The binder covers a mixed surface on a bacterial polymerase beta nucleotidyltransferase domain-containing protein. Strands of the target expose acidic and aromatic side chains, and the helices and loops around them add hydrophobic patches and arginines.

The target sequence is: MELDTVTVTQRKEALERELHRIIATLIEQYKPEKIILFGSLATGRMHEWSDIDLLIIKETDKRPLDRPTDIMAMRNYPRIAMDIFIYTPQELAYLMKHGSQFIEEILEQGKVLYEKDNQGVASSSA

The starting design is a helical minibinder of 84 residues: SEIIKKLISLRDGFRATDIDVDFLEELAEGYDDEAREYVEKIRELKEKRDSSEGEDRRYYEKEYRNAVNNFLLYLIFEEVVREQ

Modelled complex:
């Protein structure tokens, strides 16, 4: 059976196009402190069902429960699977200090795609 | 801090397996109405995943997992506030 006539190449191109677009949109509209790509796209082990996985560091007063609504409208292709995690710099620092293996893995193997210019503000990464 | 360590460990470990939403509901009872209501959002997303196929199923799988992660992050930092 042919996979709905969409080739693996076409899927990869769609993922890369959406990654470029959402990064640009986030920088312009959401204005985060840092964006880290992790998962298969960051390691280069892409496959037919690779996803976009982003860790976004954003100074915000919103609770974790409310943060997704800020960026929901920025996604043009809701059928592209995405993990998008939004932490404050303080939350990231706390999780690092208290031994979150998940966060340690992201910071070791992920790729920083964007970091706001540091003008007297301490880095939010470990 | 024992509660915080358990919550961090739960969040770190969730990626590989489904989670019992009734267990999340039990956790939420120790917090507030918004936490309890959010568990219902998680339950709805899990149900949408289970009733979907193909790309829609993958989409709802991610939305479900994102919601669980956000819920656990919220509980973690609510406990931090309680323990300061």

The binder's fourth helix lies across this surface, with further contacts from the first helix, the loop after it and the third helix. Each design below modifies the running best, initially the starting design, and is compared with it. All structures and effects on binding are computed predictions, not laboratory measurements.

With E63->Q and N70->R, both in the fourth helix, the binder is predicted to rank below the running best. Glutamine gives up a salt bridge to target R75 and only grazes target M72. Arginine rests against target P68, which asparagine hardly reached, while binder F77 loses target L95. Either replacement could be responsible, and neither is kept.

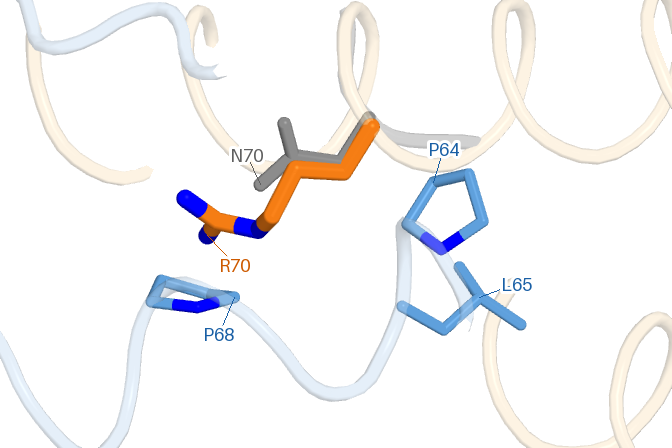
N70->R beside target P64, L65 and P68, with the old side chain gray, the new one orange and target residues blue. Only one of the repeated predictions is pictured each time, with dashes for its possible hydrogen bonds; only those that persist from model to model count as bonds in the text.

Y38->F with N66->V is predicted to improve binding. In the third helix, phenylalanine lies against target L65 as tyrosine did. In the fourth, valine trades a hydrogen bond to the backbone of target M82 for contact with target F85. A nonpolar side chain plausibly suits that aromatic surface, though the credit cannot be divided. This becomes the running best.

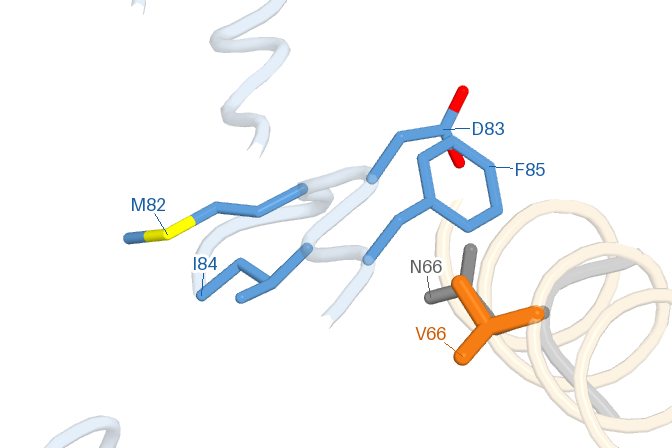
N66->V beside target M82, D83, I84 and F85.

The pair Y74->W and F77->A is predicted to underperform the running best by a wide margin. Both sit late in the fourth helix. Tryptophan retains target P64 and L65 but loses R63. Phenylalanine spanned target E91, Y94 and L95, whereas alanine merely brushes E91. Stripping away so much side chain may leave this patch poorly covered, although the bulkier tryptophan could also contribute. Both are dropped.

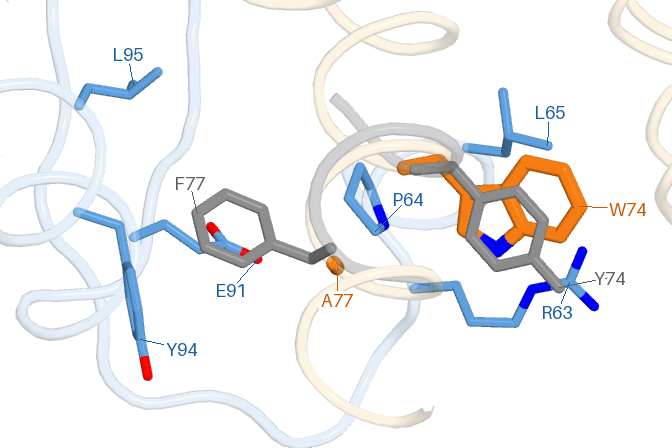
Y74->W and F77->A with target R63, P64, L65, E91, Y94 and L95.

Given I4->F, L73->H and V80->R, the binder is expected to hold the target far more loosely. Phenylalanine in the first helix keeps target Y94 and adds H98. In the fourth helix, histidine still meets target P64 and Y87, and arginine still meets Y94, but binder N69 loses its hydrogen bond to target Y87. Polar side chains may be poor substitutes at these hydrophobic contacts. The running best stands.

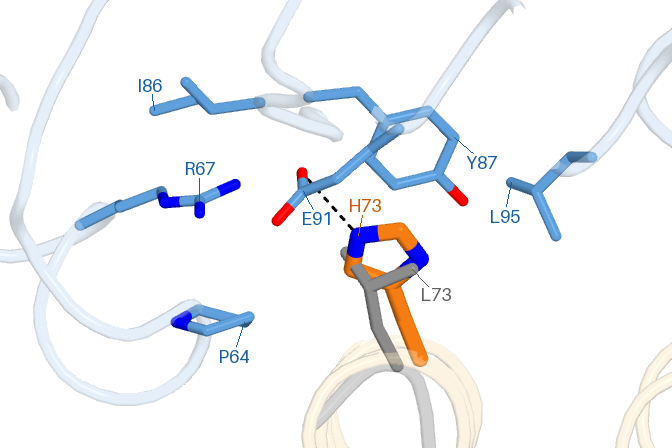
L73->H among target P64, Y87, E91 and L95.

The R11->Q and R65->H replacements seem to help in the prediction. Glutamine in the first helix exchanges contact with target F102 for a hydrogen bond to target Y87. Histidine in the fourth gives up a salt bridge to target D83 and finds no lasting partner. That bridge appears dispensable, and the new hydrogen bond may contribute to the gain. Both replacements carry forward.

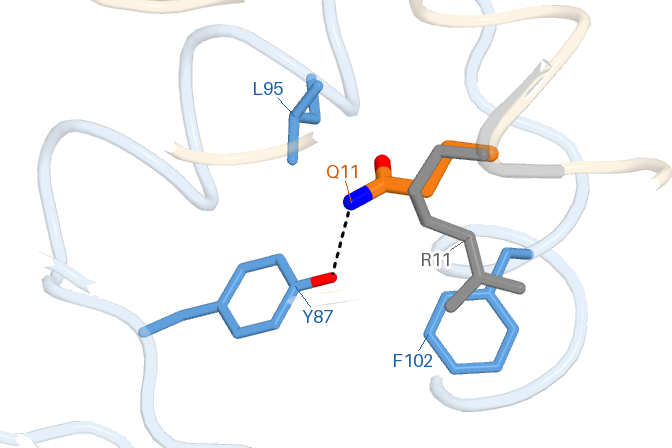
R11->Q near target Y87, L95 and F102.

G13->A with T17->G is expected to be a wash. Both lie in the loop after the first helix, and neither engages the target steadily before or after. A salt bridge appears between binder R15 and target E105 without evident benefit, and the running best is unchanged.

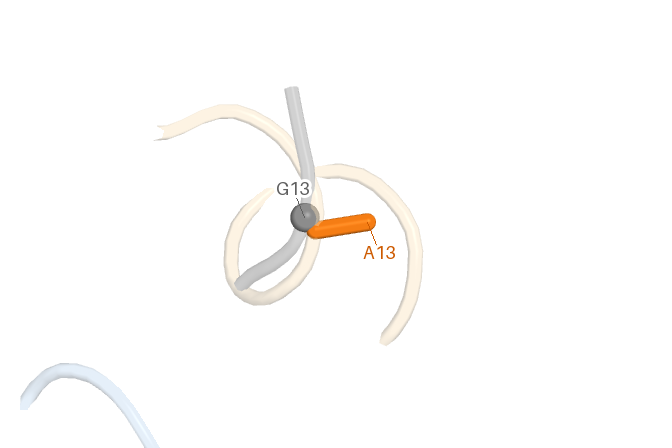
G13->A, with no target residue close enough to draw.

With D18->E in that loop and G30->V in the second helix, the binder is predicted to rank alongside the running best. Neither the longer acid nor the added valine side chain creates a stable target contact where there was none, which may explain the indifference. Neither is retained.

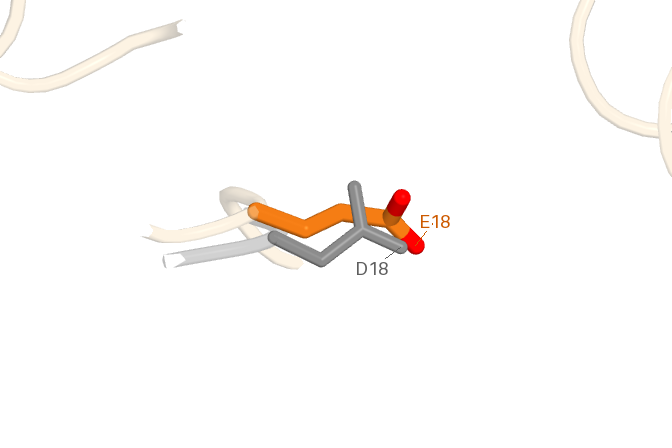
D18->E, with no target residue near enough to show.

I76->H with F77->M, in the fourth helix, is expected to impair binding severely. Isoleucine grazed target L95, and histidine instead grazes target S100. Methionine keeps the partners of phenylalanine, but the whole binder shifts. New salt bridges form with target R63 and R79, while binder I4 and I8 leave target Y94, L95 and S100. The added charge pairs apparently cannot make up for the lost first-helix packing, and the design is set aside.

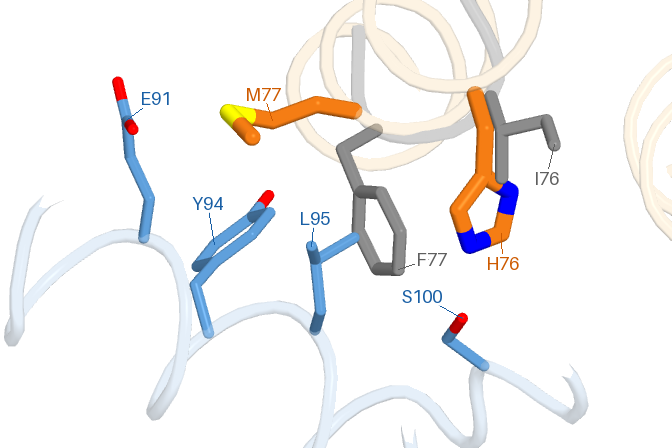
I76->H and F77->M near target E91, Y94, L95 and S100, with the old binder laid onto the new pose.

The pair L7->Y and F77->L is predicted to match the running best. Binder position 7, in the first helix, has no steady partner in either form. Leucine keeps target E91 and trades Y94 and L95 for P64. A sizeable hydrophobic residue thus seems able to serve here without an aromatic ring, but the running best stays.

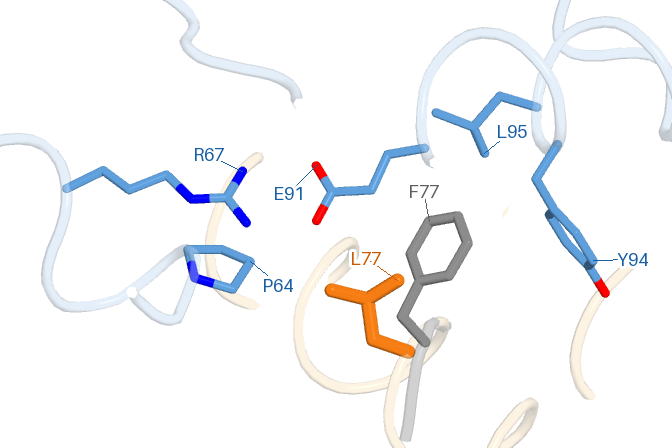
F77->L among target P64, E91, Y94 and L95.

Given E34->D and V66->M, the binder is expected to bind much like the running best. The shorter acid in the third helix preserves the salt bridge to target R63. Methionine covers target D83 and F85 as valine did, and also reaches I84. Both preserve the existing chemistry, the extra reach brings no clear reward, and neither is adopted.

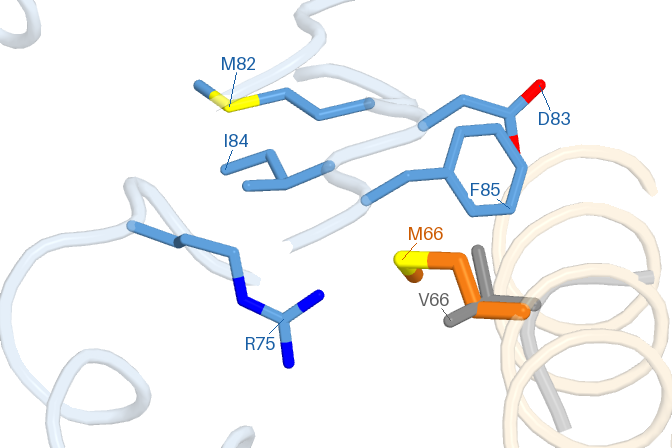
V66->M beside target D83, I84 and F85.

The Q11->K, F38->Y and I76->R replacements seem to hurt badly in the prediction. The binder can no longer be placed reliably, so there are no new contacts to explain the result. The old residues bonded to target Y87, rested on L65 and brushed L95, respectively. Added positive charge near these uncharged partners is only a possible cause. All are discarded.

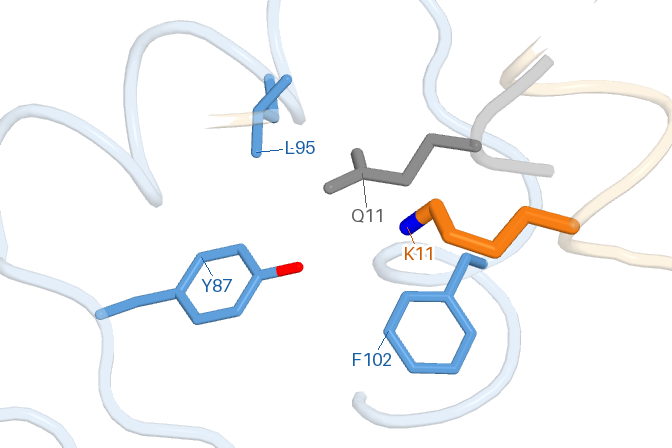
Q11->K near target Y87, L95 and F102, with the variant laid onto the earlier design's pose.

Combining V66->I, N69->V and V80->I in the fourth helix is expected to be a setback. The isoleucines keep their predecessors' partners, target D83 and F85 for one and Y94 for the other. Binder V69 still meets target F85 but cannot hydrogen bond to Y87 as asparagine did. That loss is a plausible cause, although binder F77 also slips off target L95. The running best remains.

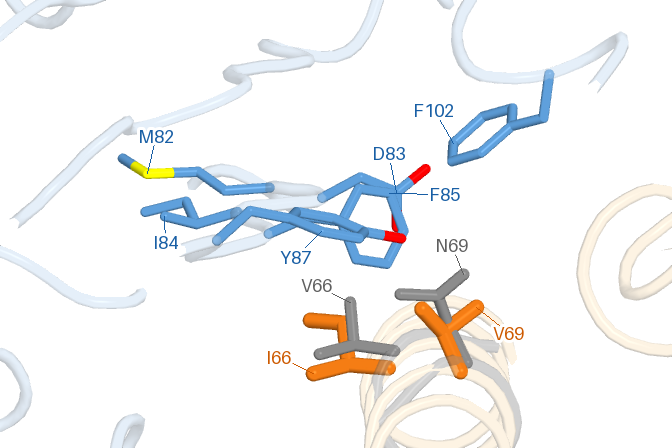
V66->I and N69->V with target D83, F85, Y87 and F102.

With K62->S, E63->M and L73->V, all in the fourth helix, the binder is predicted to rank above the running best. Lysine formed salt bridges with target D51, D53 and D83, whereas serine hydrogen bonds to D83 and the backbone of M82. Methionine surrenders the bridge to target R75 and only skims M72, and valine keeps target P64 and Y87 while losing E91. Elsewhere, binder F14 settles against target F85 and F102. Short hydrogen bonds and aromatic packing may be worth more here than flexible charge pairs that compete with water. The whole set carries forward.

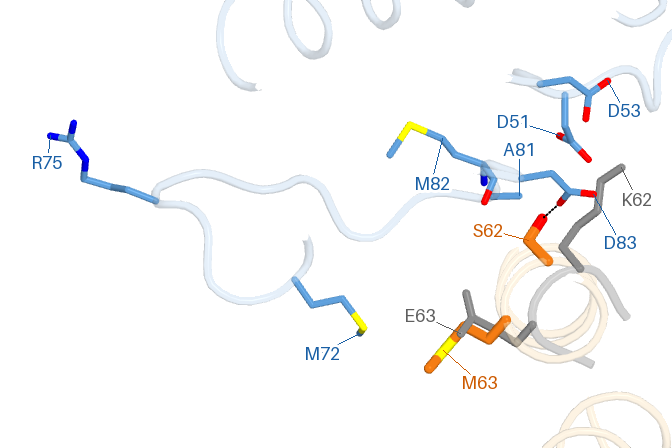
K62->S and E63->M with target D51, D53, M72, R75, M82 and D83.

Q11->K with S62->K is expected to impair binding. Binder K11 still bonds to target Y87 but moves from F102 to L95. Binder K62 regains a salt bridge to target D83 at the cost of serine's hydrogen bonds, and binder F14 leaves target F85 and F102. This fits a preference for serine, without isolating it. Neither lysine is kept.

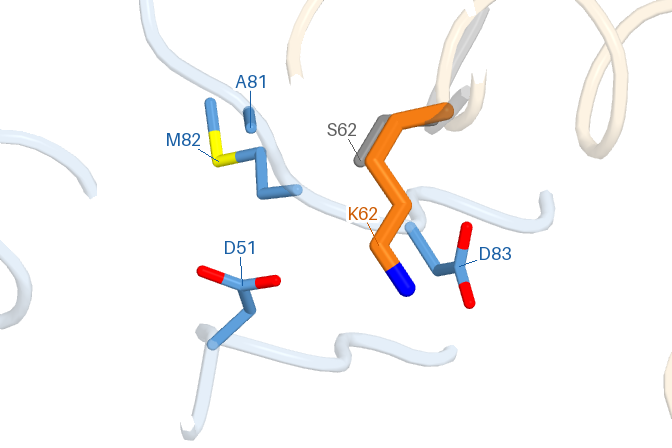
S62->K beside target D51, A81, M82 and D83.

The fourth-helix pair F71->Y and F77->H is predicted to underperform the running best. Binder position 71 only brushes target L65 either way. Histidine hydrogen bonds to target E91 and meets P64, leaving Y94 and L95. Leucine left the same partners without apparent harm, so polarity may matter more than those particular contacts. Binder Q11 and F14 also lose target F102. The pair is dropped.

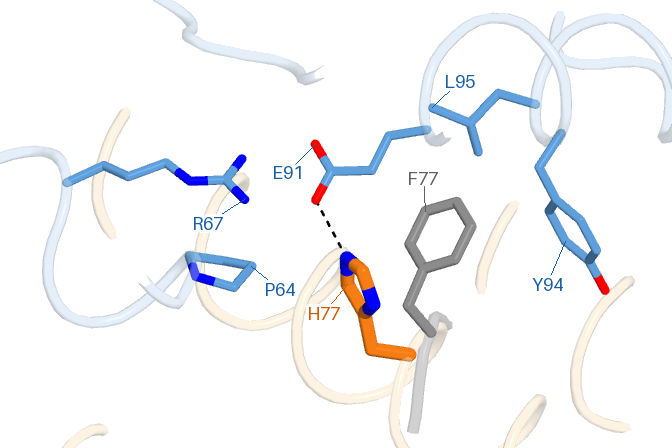
F77->H among target P64, E91, Y94 and L95.

Given I8->K and E34->D, the binder is expected to bind far more loosely. In the first helix, lysine abandons target L95 and S100 for H98, and binder I4 loses target Y94. Aspartate keeps the bridge to target R63 but no longer touches L65. Since E34->D was tolerated in an earlier design, suspicion falls mainly on putting a charge in place of isoleucine. Neither is kept.

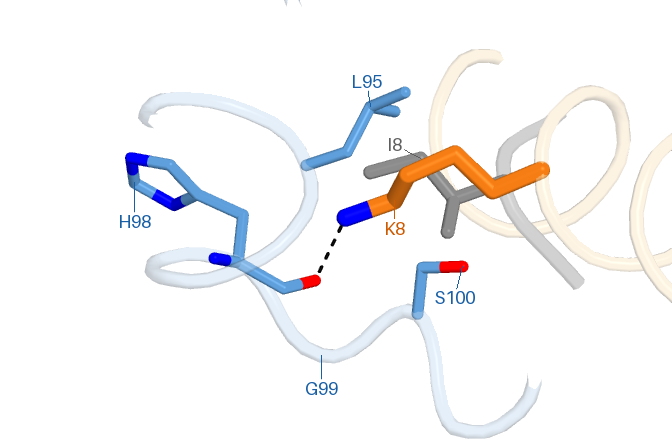
I8->K near target L95, H98, G99 and S100.

The best design overall carries R11->Q, Y38->F, K62->S, E63->M, R65->H, N66->V and L73->V, and is predicted to bind far better than the start.

Its sequence is: SEIIKKLISLQDGFRATDIDVDFLEELAEGYDDEAREFVEKIRELKEKRDSSEGEDRRYYESMYHVAVNNFLVYLIFEEVVREQ

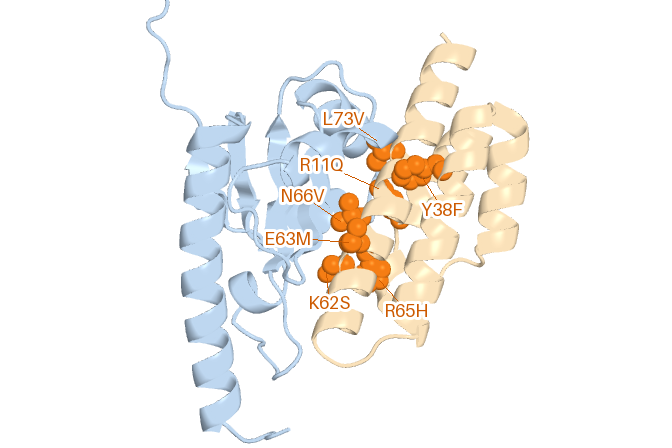
The final complex, with the target pale blue, the binder pale orange and side chains that differ from the start as orange spheres.

Against this target, the predictions favor a hydrophobic face built from the first and fourth helices. Binder I4, I8, I76, F77 and V80 cover the patch around target Y94 and L95, while binder V73 and Y74, helped by F38, cover target P64 and L65. Binder position 77 appears to need nonpolar bulk, with phenylalanine or leucine serving, and position 66 accepts valine or methionine against target F85.

The favored polar contacts are largely made by neutral side chains: binder Q11 and N69 bonding to target Y87, and a small S62 bonding to target D83 and the M82 backbone. Either acid at binder position 34 can pair with target R63, whereas the starting salt bridges from binder positions 62, 63 and 65 look expendable. Replacements away from the interface offer little. Because the replacements came in groups, each preference is an inference, but the clearest predicted warning is to avoid charged or polar side chains at binder positions 8, 73, 76, 77 and 80.